The target was a toxin from Rhizobium, possibly a single domain of it.

Target sequence: MSYRLTRRAADNIREIYRRGTEIFGEAQAEAYHLHLEYVFELIADNPQISPERTEITPPARVHPAGSHLVIYRLKDNGDVIIIAVPNARADWQDNFG

Starting binder: NKLIRKLKRLIKAVKKFRKQLKTKSPKELFRIAVRIMRRTRRLLRTVVRIKASKRARRLLKRAFILFRRVRHKFFKKHPKLRFLFTLEKDSKDD

Predicted starting complex, target first:
Amino acid sequence: MSYRLTRRAADNIREIYRRGTEIFGEAQAEAYHLHLEYVFELIADNPQISPERTEITPPARVHPAGSHLVIYRLKDNGDVIIIAVPNARADWQDNFG
Amino acid sequence: NKLIRKLKRLIKAVKKFRKQLKTKSPKELFRIAVRIMRRTRRLLRTVVRIKASKRARRLLKRAFILFRRVRHKFFKKHPKLRFLFTLEKDSKDD
């Protein structure tokens, strides 16, 4: 249904857009963001589409989006929280214990 | 039934937004879209918190589907605004 961003996720999304614009131009950055939005909306509509990873602290769900991963959680209040959008090839797990 | 009335008013606000696409500036439309998004999020929290009826849940889903459809029509012509709208989903402004 709906999703929210942590500050980390918002910062990740800003950096993706900024670097994408710098490296590939505004048109490509906009197209990539459209794909991220599609994945965020898919997750919001189907929050259990990816299983919970209990090896992550705190437990979180992980879904691919292009060259990135979407780290998210479903809260008891109905919010889907996008926690982070790390590069898939980075050592993102170091930030989650 | 206060929640049902609020959900019906949300749907009416989305239908009004759809009509406004033809007459309002992109800046005004962006502000309207952000307000509708925040109203929808608040109503979702209420629906979950009080374990609202199936009728309330259906109205919320209808509002959300319609708003997404209308919002995508707006942002297709304004991709930078789509990016900025994603950032308005920051939890800070709840």

All structures and binding effects here were predicted from computer-built interfaces, and none was measured.

## Mutant 1: position 80

Lys80→Asn left a far weaker predicted binder than the starting design. Lys80, on the binder's fourth helix, had formed a salt bridge with target Glu26. The mutant could not be placed reliably on the target, but a short, neutral asparagine would presumably lose that pairing.

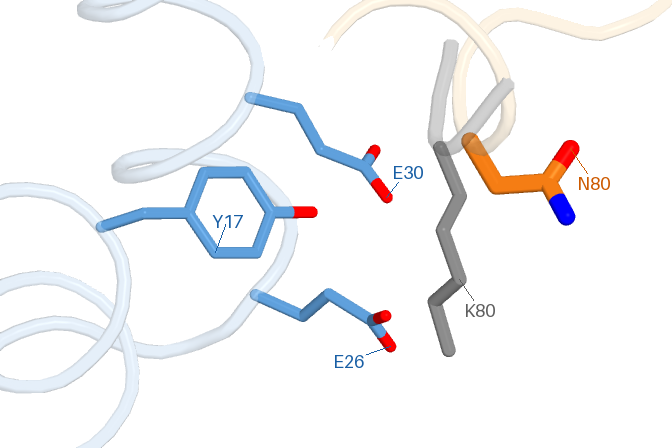
Lys80→Asn overlaid on the earlier pose, with the old side chain gray, the new one orange, and target Tyr17, Glu26 and Glu30 blue. Each close-up shows one of several predicted models, with close polar atoms joined by dashes; the text goes by what most predictions agree on, which may be fewer bonds.

## Mutant 2: positions 72 and 82

The His72→Gln/Arg82→Lys double mutation sharply reduced predicted affinity. Binder His72 had hydrogen-bonded to target Glu41, while Arg82 lay against target His33, Leu34 and Glu37 and made a salt bridge to the last. No trustworthy pose emerged, and this mutant alone could not separate the two effects.

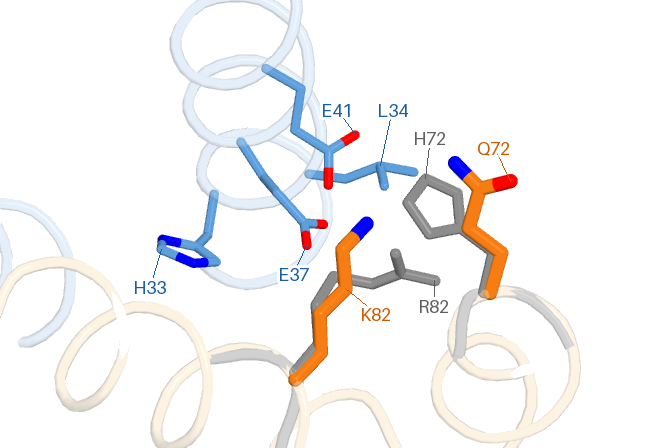
His72→Gln/Arg82→Lys overlaid on the earlier pose, with target His33, Leu34, Glu37 and Glu41.

## Mutant 3: position 86

With Thr86→Val, computed binding fell far below that of the starting design. Thr86 had touched target His33 and Phe40 and hydrogen-bonded to His33. Valine is similar in size but has no hydroxyl, which suggests the hydrogen bond mattered, though there was no dependable model to check.

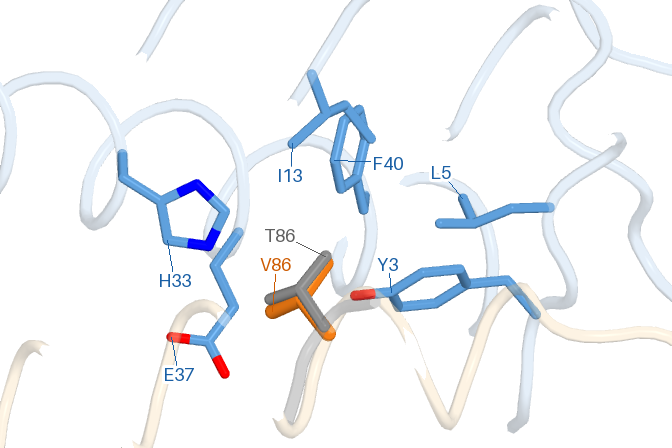
Thr86→Val overlaid on the earlier pose, among target residues including His33, Glu37 and Phe40.

## Mutant 4: position 82

Arg82→Lys alone made the binder much weaker in the prediction. Its placement was uncertain, but keeping the positive charge evidently did not replace arginine's fit against target His33, Leu34 and Glu37. This mutation could account for mutant 2 by itself, leaving the effect of His72→Gln unknown.

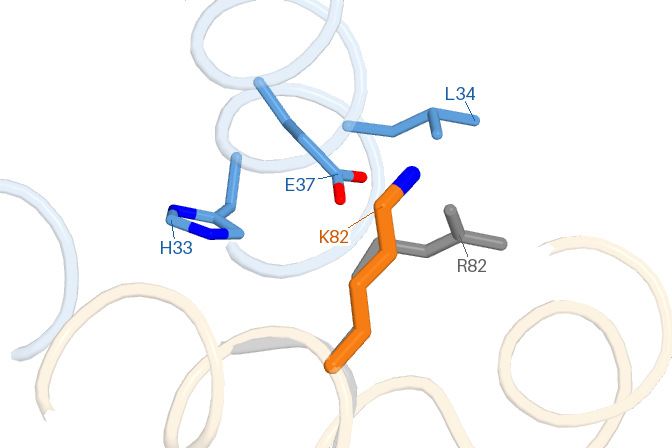
Arg82→Lys overlaid on the earlier pose, beside target His33, Leu34 and Glu37.

## Mutant 5: position 89

The Lys89→Ala mutation greatly lowered modelled affinity and gave no reliable pose. Lys89 had rested against target Tyr3, with a backbone-to-backbone hydrogen bond to target Leu5. Alanine can still make that bond, so lost side-chain packing was the likelier cause.

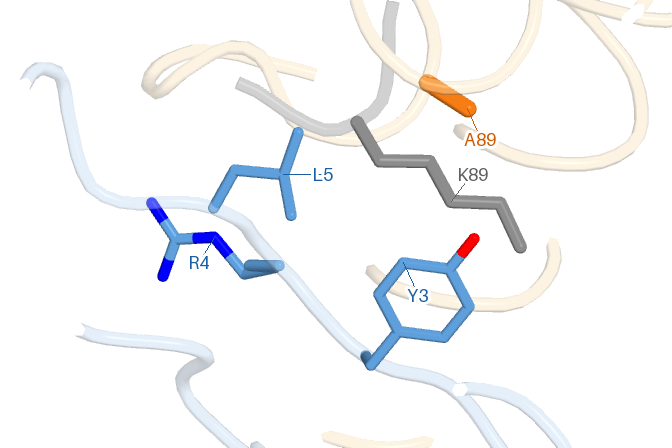
Lys89→Ala overlaid on the earlier pose, beside target Tyr3, Arg4 and Leu5.

## Mutant 6: position 64

Phe64→Lys raised predicted binding over the starting design and became the best design so far. Phe64, on the third helix, had covered target Met1 and Ser2. Lysine kept contact with Met1 and hydrogen-bonded to its backbone, although binder Lys61 lost touch with Met1. A flexible, positive side chain probably suited this chain end, with acidic target Asp45 nearby, better than an aromatic ring did.

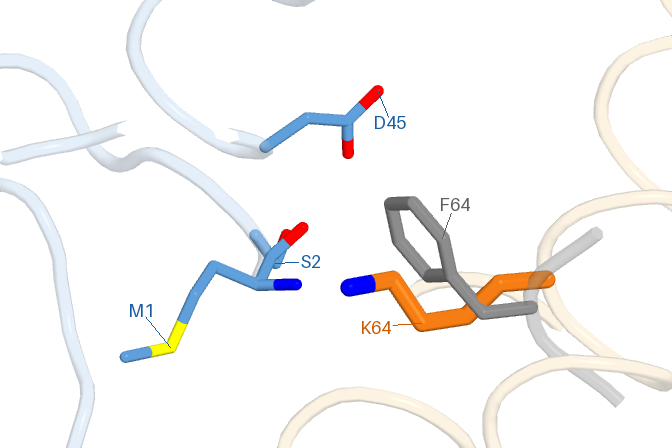
Phe64→Lys beside target Met1, Ser2 and Asp45.

## Mutant 7: position 82

Arg82→Asn, made with Lys64 in place, gave a weaker predicted binder. Arginine had leaned on target Leu34 and Glu37 and paired with the Glu37 charge. Asparagine only grazed target His33 and Leu34, and seemed too short to fill the site.

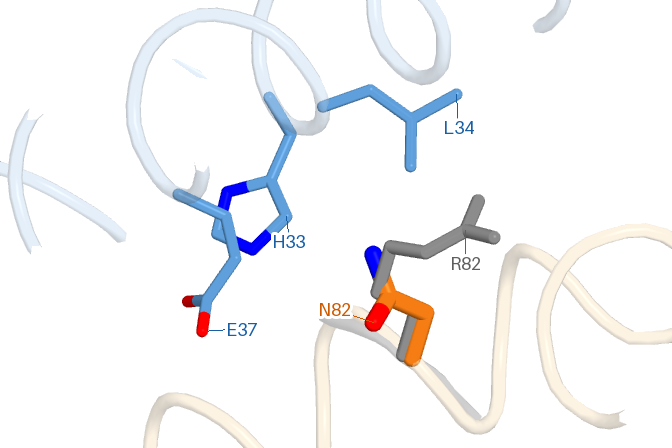
Arg82→Asn beside target His33, Leu34 and Glu37.

## Mutant 8: position 89

The Lys89→Arg mutation enhanced computed affinity and was carried forward. In this background, Lys89 had a salt bridge to target Glu41 as well as its contacts with target Tyr3 and Leu5. Arginine kept all of these and added a hydrogen bond to Tyr3, while binder Lys64 gained a salt bridge to target Asp45. Either addition may have helped.

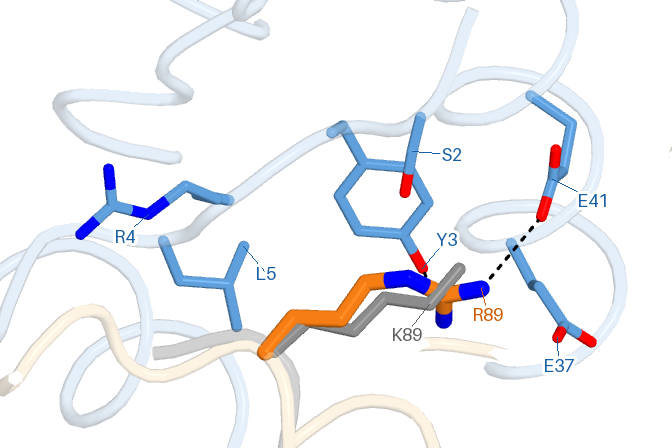
Lys89→Arg among target residues including Tyr3, Leu5 and Glu41.

## Mutant 9: position 82

With Arg82→Leu, predicted binding was about level with the best design so far, so arginine stayed. Leucine gave up the salt bridge to target Glu37 but packed against target His33, Leu34 and Glu37. Binder Thr86 and Arg89 picked up polar contacts to Glu37, while Lys64 lost its hydrogen bond to target Met1. The gains and losses apparently cancelled.

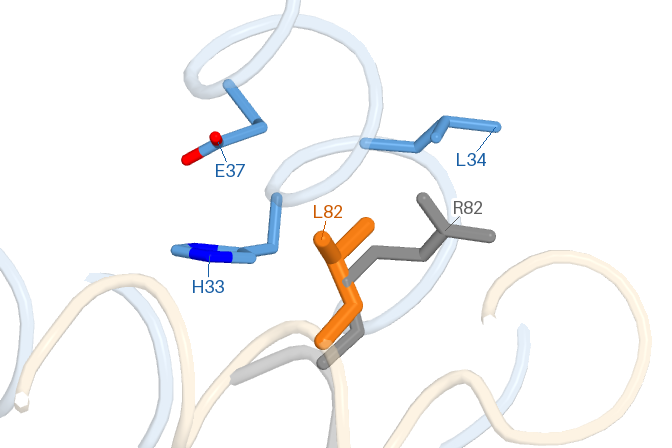
Arg82→Leu beside target His33, Leu34 and Glu37.

## Mutant 10: position 83

Phe83→Val produced a stronger predicted binder and was kept. The ring had contacted target Ile13, Arg14, Tyr17 and His33, whereas valine reached only the last two. Elsewhere, binder Arg89 gained packing against target Leu5 and binder Asp90 formed a salt bridge with target Arg7, while binder Ser91 lost a backbone hydrogen bond to target Arg4. The smaller residue may have let the following segment settle better, since the local contacts alone did not explain the gain.

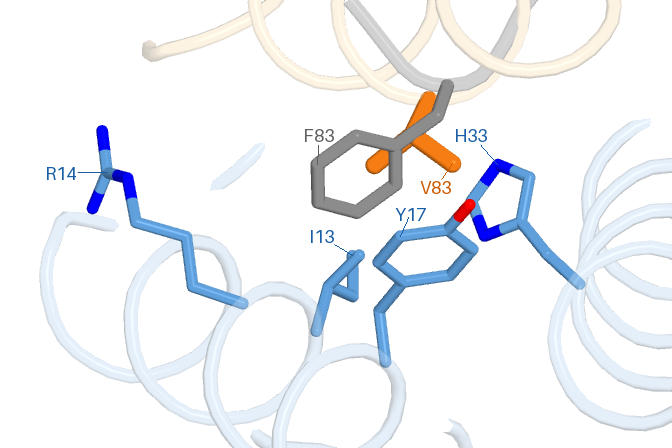
Phe83→Val beside target Ile13, Arg14, Tyr17 and His33.

## Mutant 11: position 83

The Val83→Ile mutation was roughly neutral for modelled affinity, and valine was retained. The extra carbon reached target Ile13 in addition to Tyr17 and His33, but the salt bridge from binder Asp90 to target Arg7 disappeared. More contact at this position again brought no clear benefit.

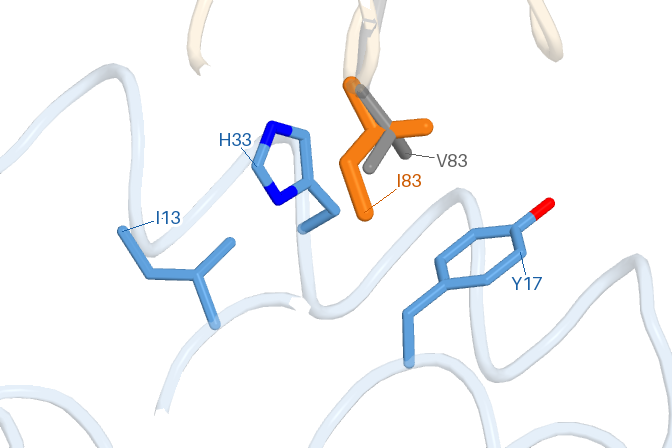
Val83→Ile beside target Ile13, Tyr17 and His33.

## Mutant 12: positions 45 and 89

Arg45→His/Arg89→His moved predicted binding up, and both mutations entered the best design so far. Arg45, on the second helix, had paired with target Asp79 but sat near the like charge of target Arg4. His45 avoided that repulsion, touched target Asn77 and Asp79, and hydrogen-bonded to Asp79.

His89 kept the packing against target Tyr3 and Leu5 and the backbone bond to Leu5, but lost the Tyr3 hydrogen bond and the salt bridge to target Glu41. Contacts from binder Val48 to target Gly78 and from binder Asp90 to target Arg7 also went. Relief of repulsion is a plausible explanation, but neither mutation was tested alone.

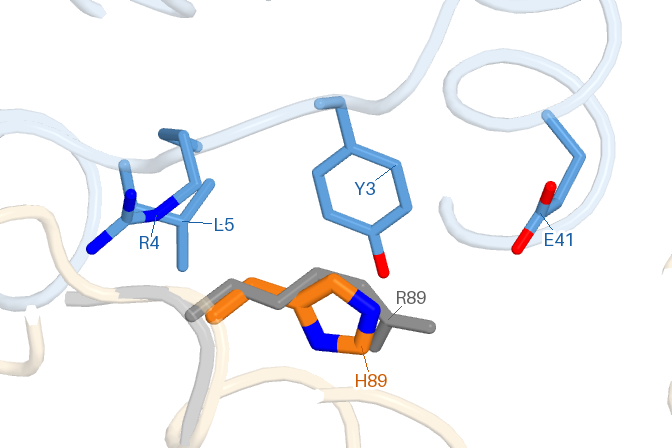
The Arg89→His half of the double mutation, beside target Tyr3, Arg4, Leu5 and Glu41.

## Mutant 13: position 82

Arg82→Leu, on this newer background, left a binder predicted to be about equally good, and it was not adopted. Leucine preserved the packing against target His33, Leu34 and Glu37 without the salt bridge. Binder Thr86 again hydrogen-bonded to Glu37, and binder Lys92 was no longer near target Arg7, both of which may have compensated.

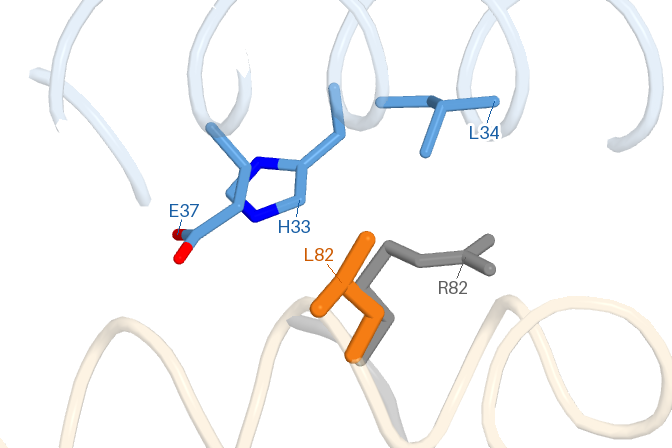
Arg82→Leu with target His33, Leu34 and Glu37.

## Mutant 14: position 89

The His89→Ser mutation cut predicted affinity severely. Serine kept the backbone bond to target Leu5 and contact with target Tyr3, but no longer packed against Leu5. Binder Asp90 and Asp94 also lost their bonds to target Arg4. Binder Thr86 gained contact with Tyr3 and Lys92 moved clear of target Arg7, apparently without making up the difference. As with alanine, a small side chain seemed insufficient to hold this segment in place.

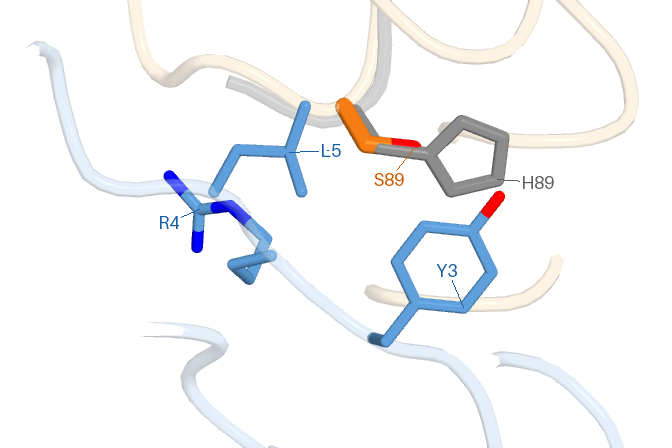
His89→Ser beside target Tyr3, Arg4 and Leu5.

## Mutant 15: position 82

With Arg82→His, computed binding was down against the best design so far. Histidine still touched target His33 and Leu34 but lost both packing and charge pairing with target Glu37, a likely cause of the drop. Binder Arg71 picked up a salt bridge to Glu37 and Lys92 left the vicinity of target Arg7, but binder Asp94 lost its salt bridge to target Arg4.

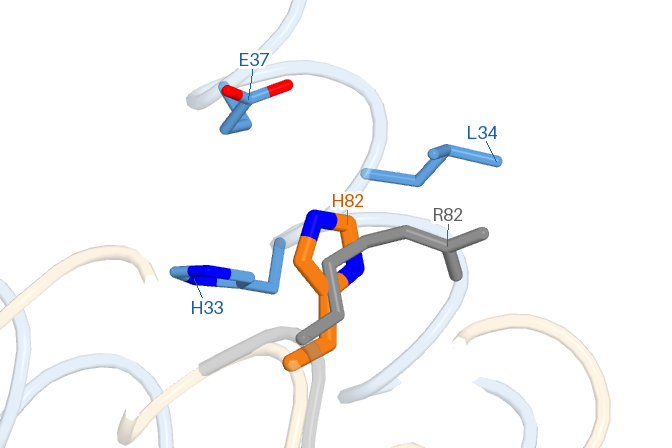
Arg82→His beside target His33, Leu34 and Glu37.

## Mutant 16: position 82

Arg82→Lys left a far weaker predicted binder, as it had on the starting design. Lysine kept the salt bridge to target Glu37 and the packing against target Leu34 and Glu37. It lost contact with target His33, and binder Arg68 stopped packing against target Glu41. These modest changes did not fully explain so large a drop.

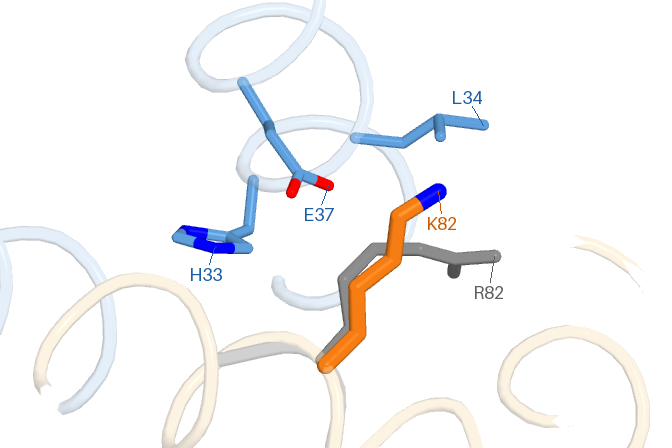
Arg82→Lys with target His33, Leu34 and Glu37.

## The overall best design

Mutant 12 came out on top and was predicted to bind far better than the starting design. Relative to that sequence, it carried Arg45→His/Phe64→Lys/Phe83→Val/Lys89→His.

Final binder: NKLIRKLKRLIKAVKKFRKQLKTKSPKELFRIAVRIMRRTRRLLHTVVRIKASKRARRLLKRAKILFRRVRHKFFKKHPKLRVLFTLEHDSKDD

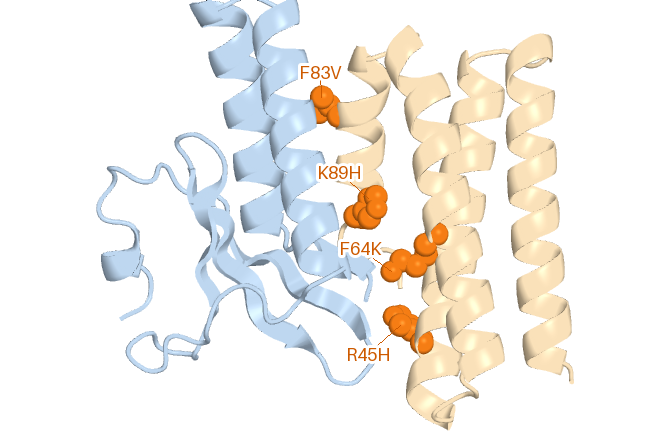
The whole final complex, with the target pale blue, the binder pale orange, and side chains that differ from the start as orange spheres.

## What this target wants

The binder's fourth helix carried much of the modelled interface. There the predictions favored Lys80 opposite target Glu26, the Thr86 hydroxyl at target His33, and valine or isoleucine over phenylalanine at position 83. Position 82 did best with arginine or leucine against target Leu34 and Glu37, so fit appeared to count for more than charge. Position 89 favored a substantial side chain, such as arginine or histidine, over target Tyr3 and Leu5.

On the third helix, the predictions favored Lys64, which joined binder Arg68 and Arg71 in facing target Glu41 and Asp45. His45 near target Asp79 was supported only in combination with His89. Binder Leu87 lay against target Ala10, Ile13 and Arg14 in both the starting and final designs, but like Arg68 and Arg71 it was never varied.

The predictions argued against asparagine at binder position 80, valine at 86, alanine or serine at 89, and asparagine, histidine or especially lysine at 82.